Biochemist: The target is the arsenical resistance operon trans-acting repressor ArsD from Eubacterium, possibly one domain of it: MKHKNQITIFAPIGAVKETPEALQIAVTIHALKGAGVNIRLVNFTDSPQDYSENIAVEEVLLRDGPDVFPLTIVDGEVFQKKEYPHYGELLAWSAGVPQVL

The starting nanobody, numbered sequentially along the chain, is: QVQLQESGGGLVQAGGSLRLTCALSERNPIILPMGWFRQPPGKEREFVASLFWTGGRTHYTDSVKGRFTISRDNAENTLYLQMNSLKTEDTAVYYCAAAILLGRSVGDFKTYWGQGTQVTVSS

Co-folded model of the target and the binder:
Amino acid sequence: MKHKNQITIFAPIGAVKETPEALQIAVTIHALKGAGVNIRLVNFTDSPQDYSENIAVEEVLLRDGPDVFPLTIVDGEVFQKKEYPHYGELLAWSAGVPQVL
Amino acid sequence: QVQLQESGGGLVQAGGSLRLTCALSERNPIILPMGWFRQPPGKEREFVASLFWTGGRTHYTDSVKGRFTISRDNAENTLYLQMNSLKTEDTAVYYCAAAILLGRSVGDFKTYWGQGTQVTVSS
Repeated sequence: MKHKNQITIFAPIGAVKETPEALQIAVTIHALKGAGVNIRLVNFTDSPQDYSENIAVEEVLLRDGPDVFPLTIVDGEVFQKKEYPHYGELLAWSAGVPQVL
Repeated sequence: QVQLQESGGGLVQAGGSLRLTCALSERNPIILPMGWFRQPPGKEREFVASLFWTGGRTHYTDSVKGRFTISRDNAENTLYLQMNSLKTEDTAVYYCAAAILLGRSVGDFKTYWGQGTQVTVSS
């Protein structure tokens, strides 16, 4: 109930393998899943079709270019571009707390 | 370099149809989505439709669902927009866009735009 919002983080498309930031976010996501958060990280190599599931992802990629990644989608809406979110942000968004300034 | 060439725009009466074409000059690109945007007179550019090249999944803005169909020709690297049951509010400059990876490095991944083609729907 508290963590019902679905969060999807899209890694950069065509990126060279693991960056330190990508490894850090994977650990963060593992911890959040353990706390009951509905969250996943997707990579183009493993699941290219996931990038086509959401109209907002394709629109922002076409409109603004690939530098929008990493891209965070919460319940179909863009919440963050260009940077991986922190644990506290993801936890708040999972509970329906609006993005703060 | 990479170029997108739109064609097929023009003047048409309401209720009519047009088919827009967007040809990509690159022969063997890795294309991710391609899509159509439009800019109505005095308004900002807005999303119309997109197609994810691998798998062919499509998306449409609500105002065009059921009337517009996006499709592709993989052999020709060409994107189409079939516009049926046109309304005066469909009047806009229509732009093709494509997100394309030309190499294996992140620096070779870019979004490209065409110059636009005018669609005018008269009542």

Structural biologist: All structures and outcomes here are predictions, with no measured affinities behind them.

Biochemist: What does p.Lys110Arg do in the binder's CDR3?

Structural biologist: It underperforms the starting design, our reference, in silico. Lys110 only grazes target Pro66, and arginine keeps the charge, yet the variant has no reliable pose. The contacts don't explain it.

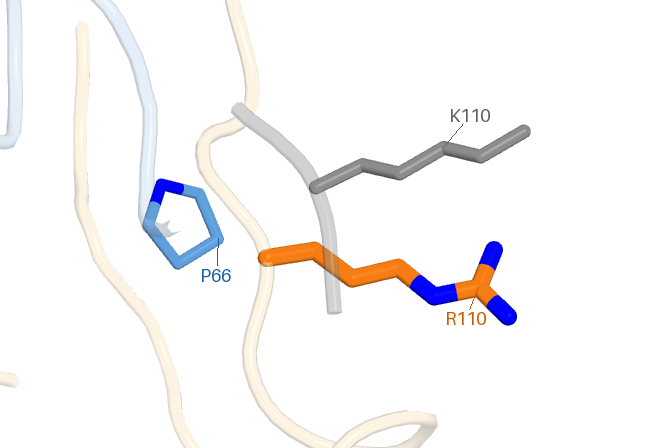
p.Lys110Arg near Pro66, with the old side chain gray, the new one orange and target residues blue. Each close-up shows one of several predicted models, with close polar atoms joined by dashes; the text goes by what most predictions agree on, which may be fewer bonds.

Biochemist: And p.Thr111Leu, next door?

Structural biologist: Far inferior by the score. Thr111 hydrogen-bonds to the target's Leu61 backbone and rests against Leu62. Leucine's side chain cannot make that bond, which may be why no convincing complex emerges.

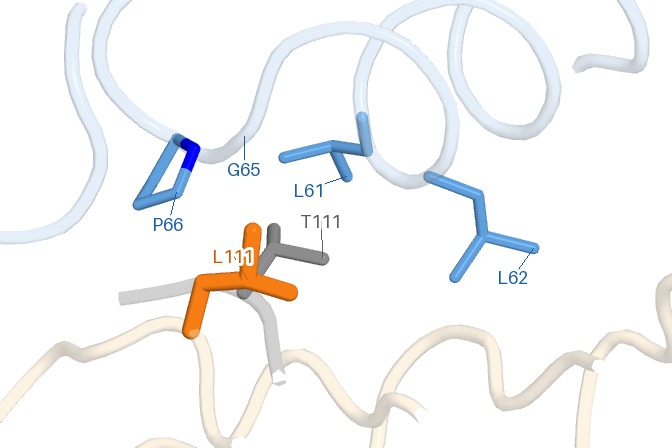
p.Thr111Leu with target Leu61, Leu62, Gly65 and Pro66.

Biochemist: How about p.Lys110Ser?

Structural biologist: It underperforms in silico, and its placement is uncertain. Lysine's marginal contact with target Pro66 accounts for this no better than it does for arginine.

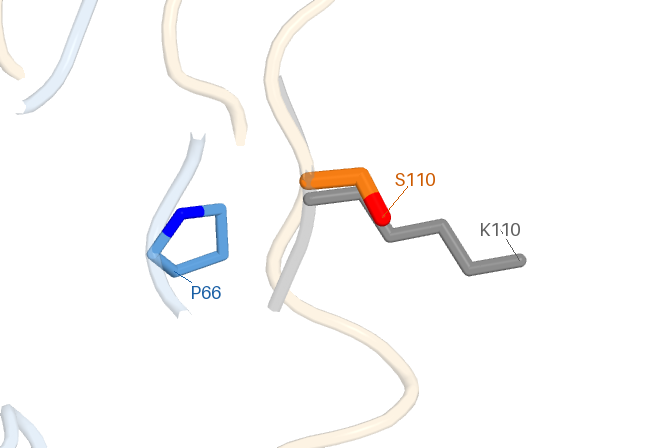
p.Lys110Ser near target Pro66.

Biochemist: What about p.Ala98Thr, also in CDR3?

Structural biologist: By the score it is much inferior. Ala98 just brushes target Leu62. A branched side chain might crowd this spot, but there is no dependable pose to check.

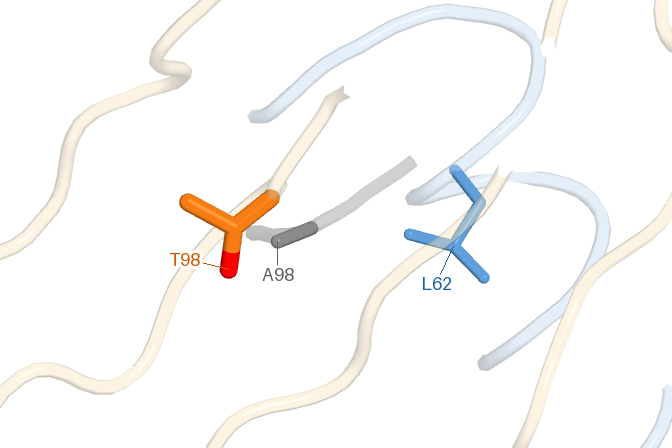
p.Ala98Thr near target Leu62.

Biochemist: In CDR2, how does p.Phe52Leu fare?

Structural biologist: It underperforms badly in silico. The binder's ring lies against target Pro48, Tyr51, Ser52 and Glu58. Leucine may fit that surface poorly, though the variant cannot be placed with confidence.

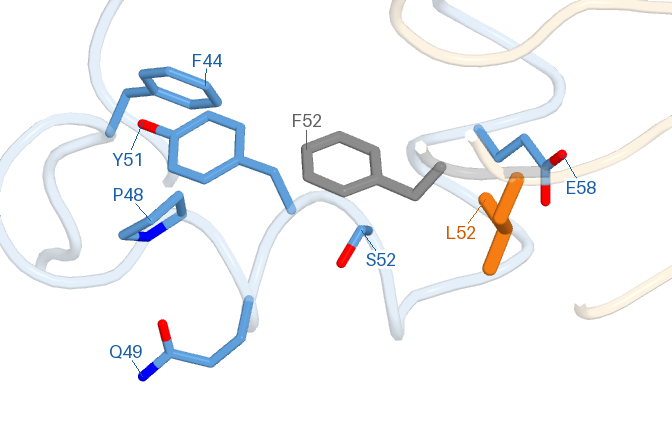
p.Phe52Leu with target Pro48, Tyr51, Ser52 and Glu58.

Biochemist: And the pair p.Ser50Val/p.Phe109Trp?

Structural biologist: Greatly inferior by the score, with no trustworthy pose. Ser50 in CDR2 hydrogen-bonds to target Glu58, while Phe109 in CDR3 meets target Ile13, Leu61 and Pro66. Valine removes a hydroxyl and tryptophan adds bulk; either could be responsible.

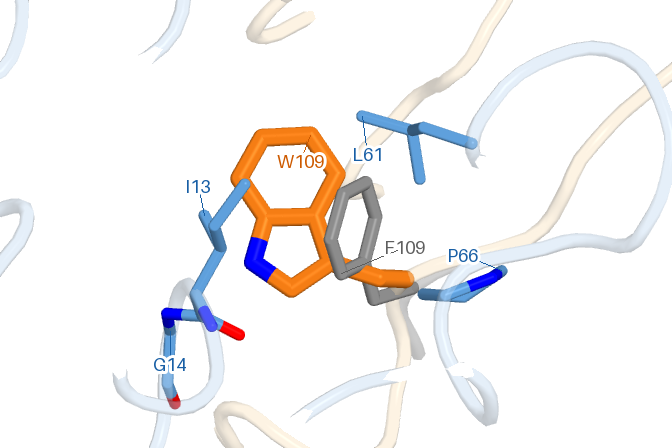
p.Phe109Trp laid onto the earlier design's pose, with target Ile13, Gly14, Leu61 and Pro66.

Biochemist: What comes of p.Phe52Asp/p.Lys110Asn?

Structural biologist: It roughly ties in silico, so the reference stays. Asp52 keeps only target Ser52 and sits near the like charge of Glu58. Asn110 still grazes target Pro66, and binder Arg57 shifts from Ser52 to Glu53. These contacts don't explain the tolerance, but the ring is evidently not always required.

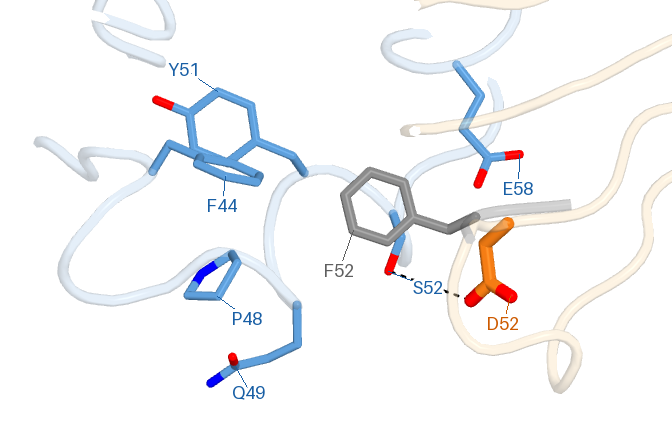
p.Phe52Asp with target Pro48, Tyr51, Ser52 and Glu58.

Biochemist: What does p.Thr111Asn give?

Structural biologist: It outperforms the reference in silico and replaces it. Where threonine bonds to the target's Leu61 backbone, asparagine bonds to the backbones of Leu62 and Arg63 and touches Gly65. Its amide probably suits the exposed backbone at this helix end. Elsewhere, binder Arg57 gains target Glu53, and binder Leu32 loses Ile13.

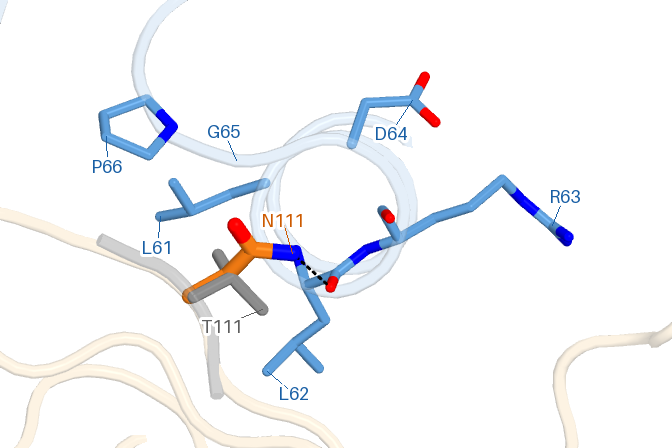
p.Thr111Asn with target Leu61, Leu62, Arg63 and Gly65.

Biochemist: With Asn111 in place, what about p.Pro33Thr in CDR1?

Structural biologist: Superior by the score, so this becomes the reference. Proline lies against target Glu58, Leu61 and Leu62. Threonine keeps both leucines and hydrogen-bonds to Glu58, while binder Ser50 loses its own bond there. Binder Leu32 also gains Leu61. A hydroxyl paired with a methyl seems to suit this part acidic, part greasy patch.

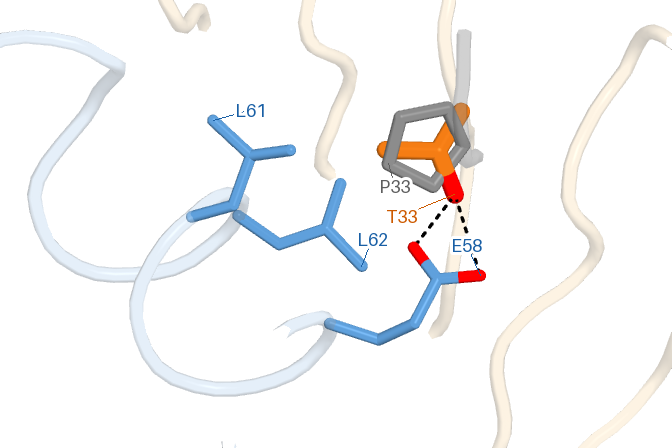
p.Pro33Thr with target Glu58, Leu61 and Leu62.

Biochemist: How does p.Arg57Lys/p.Phe109Tyr compare?

Structural biologist: About level by the score, and not adopted. In CDR2, Lys57 keeps target Ser52 but lacks arginine's contact with Glu53. Tyr109 meets target Ile13 and Pro66 just as phenylalanine does.

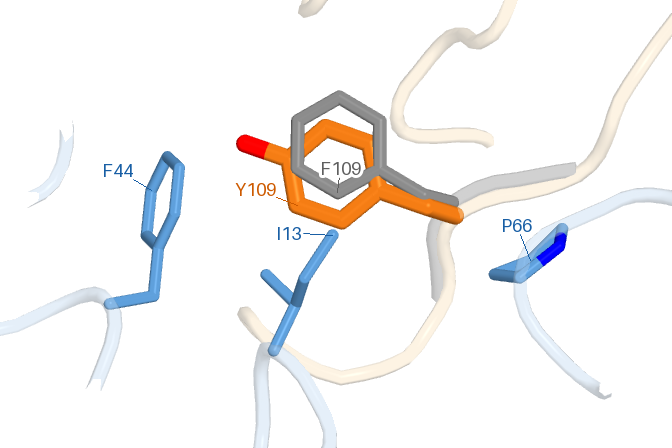
p.Phe109Tyr with target Ile13, Phe44 and Pro66.

Biochemist: And p.Thr33Val/p.Phe52Leu?

Structural biologist: In silico it underperforms by a wide margin. Val33 touches target Glu58 and Leu62 but loses Leu61 and the hydrogen bond, which returns to binder Ser50. Leu52 retains only target Ser52. Since Leu52 already does badly alone, valine's share is unclear.

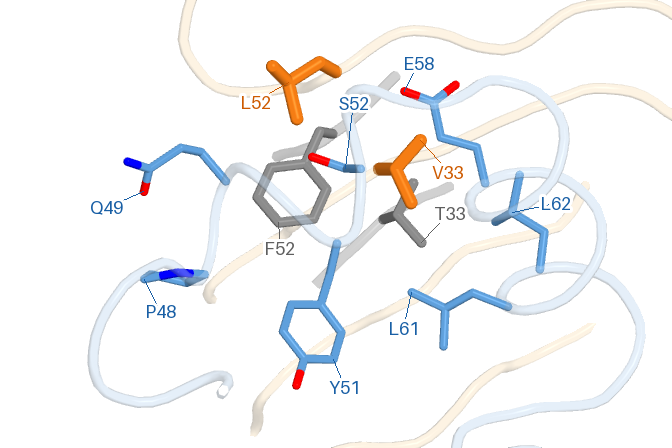
p.Thr33Val/p.Phe52Leu with target Tyr51, Ser52, Glu58, Leu61 and Leu62.

Biochemist: What does p.Gly55Asn do in CDR2?

Structural biologist: The score is essentially unchanged, so glycine stays. Gly55 hardly reaches target Gln49, whereas asparagine hydrogen-bonds to target Ser52. Perhaps that bond merely replaces one with water.

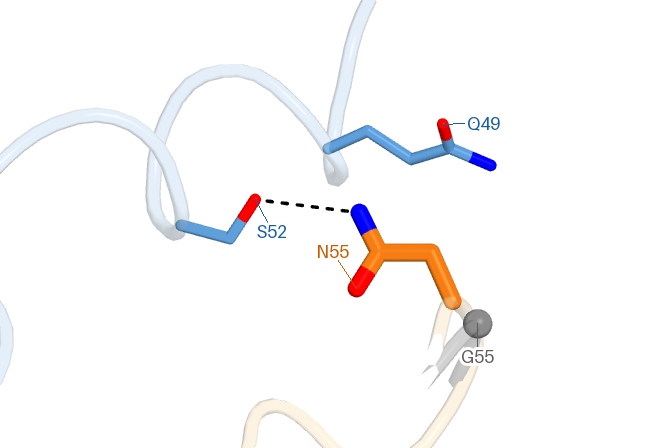
p.Gly55Asn with target Gln49 and Ser52.

Biochemist: What about p.Arg57Met/p.Ala99Asn?

Structural biologist: Another tie in silico, leaving the reference as it is. Met57 keeps target Ser52 but not Glu53. In CDR3, Asn99 preserves alanine's contact with target Leu61 and adds a backbone hydrogen bond. Possibly offsetting that, binder Asn111 loses its bond to Leu62, and binder Phe52 loses Tyr51.

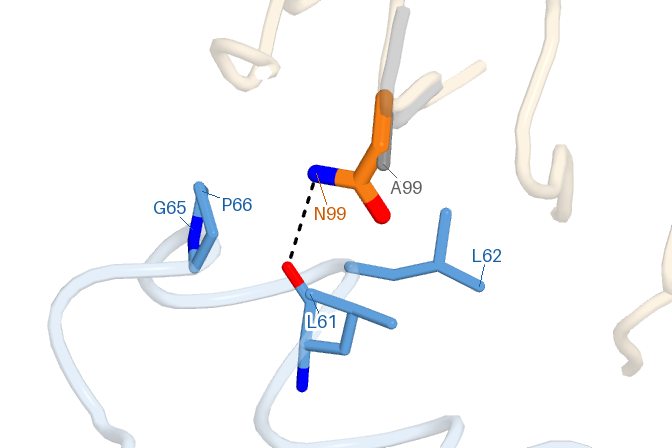
p.Ala99Asn with target Leu61, Leu62, Gly65 and Pro66.

Biochemist: How does p.Phe52Leu fare alone on this reference?

Structural biologist: Again far inferior by the score. Leucine holds target Ser52 but gives up Pro48, Tyr51 and Glu58. The binder's CDR1 also loses contacts with Phe44 and Leu61, despite new bonds from binder Ser50 and His59 to Glu58. Asp52 loses the same ring contacts and ties in its pair, so the wider disturbance may matter more.

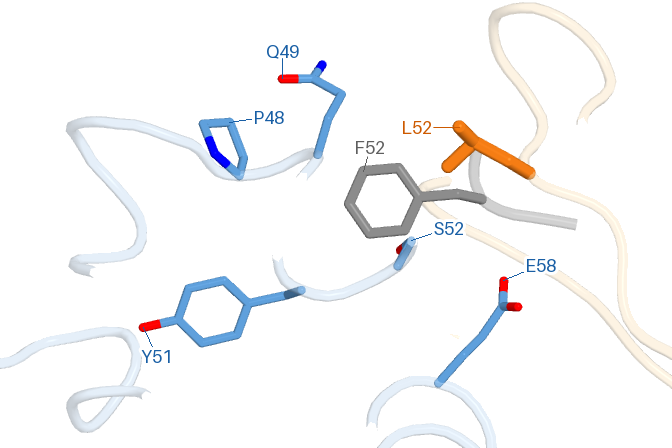
p.Phe52Leu with target Pro48, Tyr51, Ser52 and Glu58.

Biochemist: And p.Phe109Tyr by itself?

Structural biologist: It roughly matches the reference in silico and is set aside. Both rings touch target Ile13 and Pro66, and the added hydroxyl finds no predicted partner.

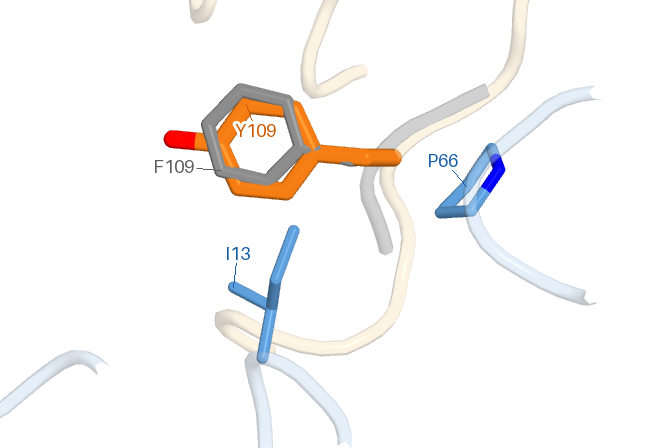
p.Phe109Tyr with target Ile13 and Pro66.

Biochemist: What happens with p.Asn111Ser?

Structural biologist: That step is inferior by the score. Serine bonds to the target backbone at Leu61 and Leu62 instead of Leu62 and Arg63, and loses Gly65, although binder Phe109 picks up Leu61 and Gly65. Like threonine, it seems too short to reach Arg63.

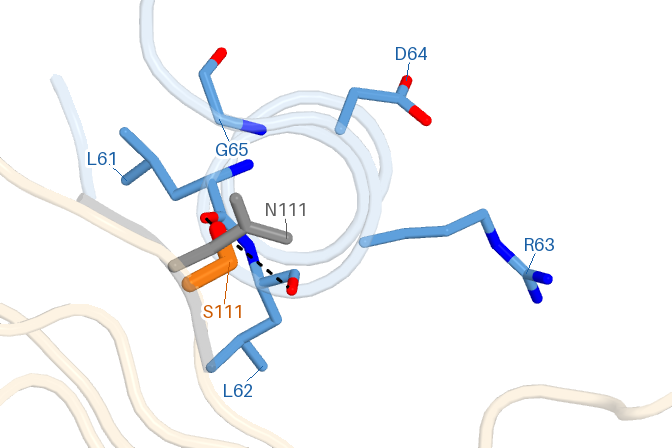
p.Asn111Ser with target Leu61, Leu62, Arg63 and Gly65.

Biochemist: How about p.Arg57Lys/p.Ala99Val?

Structural biologist: The pair outperforms in silico and becomes the reference. Val99 touches target Leu61 and Leu62, where alanine reaches only Leu61. Lys57 keeps target Ser52 and drops Glu53. Binder Leu32 loses Leu61, and framework Arg45 loses a backbone hydrogen bond with target Arg63. Lysine's earlier tie alongside Tyr109 points toward valine's extra hydrophobic contact, but no variant isolates it.

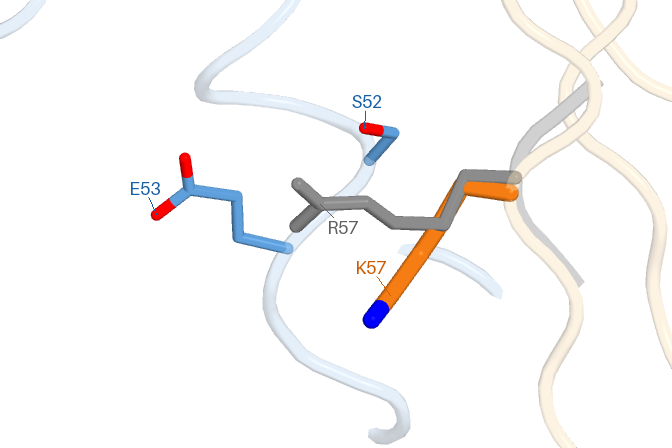
p.Arg57Lys with target Ser52 and Glu53.

Biochemist: What does p.Gly35Val do in CDR1?

Structural biologist: It underperforms severely in silico and yields no credible pose. Gly35 skims target Leu62, so I suspect the absence of a side chain leaves room for that leucine.

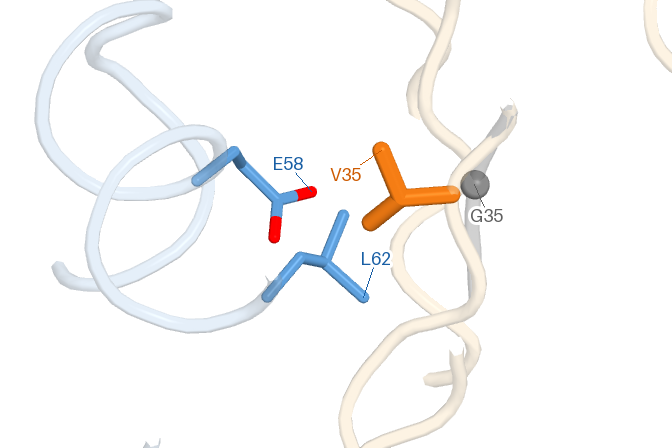
p.Gly35Val laid onto the earlier design's pose, with target Glu58 and Leu62.

Biochemist: And p.Val106Ile in CDR3?

Structural biologist: About equal by the score, so valine remains. Both touch target Ile13 and Phe44, and the extra carbon reaches no new residue.

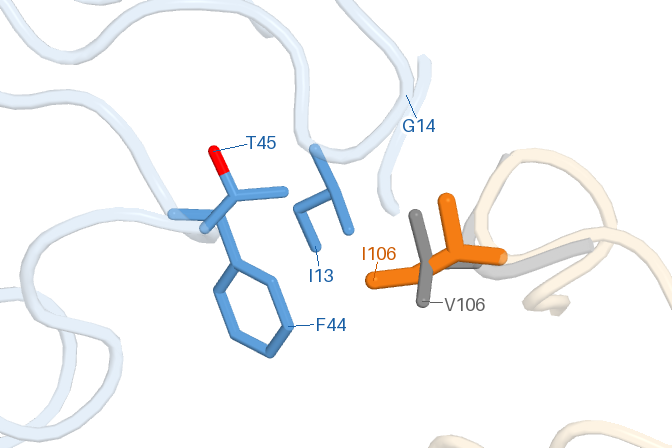
p.Val106Ile with target Ile13, Gly14, Phe44 and Thr45.

Biochemist: Which design is best overall?

Structural biologist: The one carrying p.Pro33Thr/p.Arg57Lys/p.Ala99Val/p.Thr111Asn. It is far superior to the start by the score, with a confidently predicted interface: QVQLQESGGGLVQAGGSLRLTCALSERNPIILTMGWFRQPPGKEREFVASLFWTGGKTHYTDSVKGRFTISRDNAENTLYLQMNSLKTEDTAVYYCAAVILLGRSVGDFKNYWGQGTQVTVSS

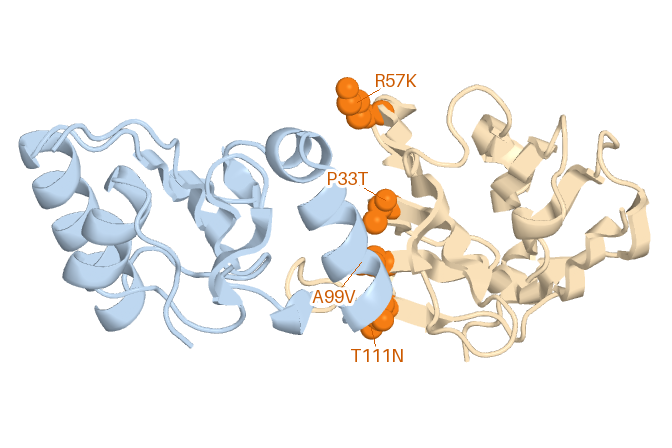
The final complex, with the target pale blue, the binder pale orange and side chains differing from the start as orange spheres.

Biochemist: So what does this target want from a binder?

Structural biologist: The predictions favor hydrophobic cover for its helix around Leu61 and Leu62, with well-placed polar groups at the edges. Binder Thr33 and Val99 meet both leucines, and Ala97 adds contact with Leu62. Framework Phe37, Phe47 and Trp113 together cover target Ile55, Glu59, Leu62 and Arg63. Binder position 33 favors a hydroxyl for target Glu58, and position 111 an amide that reaches the backbone at the helix end.

On one flank, binder Phe52 lies against target Tyr51 and Ser52, and His59 bonds to that serine's backbone. On the other, nonpolar binder Leu32, Val106 and Phe109 cover target Ile13 and Phe44, with isoleucine tolerated at 106 and tyrosine at 109.

In the binder, the predictions argue against added bulk at Gly35 or Ala98, leucine at 52, leucine or serine at 111, arginine or serine at 110, and Val50 combined with Trp109. An extra hydrogen bond, as with Asn55, does not by itself improve predicted binding.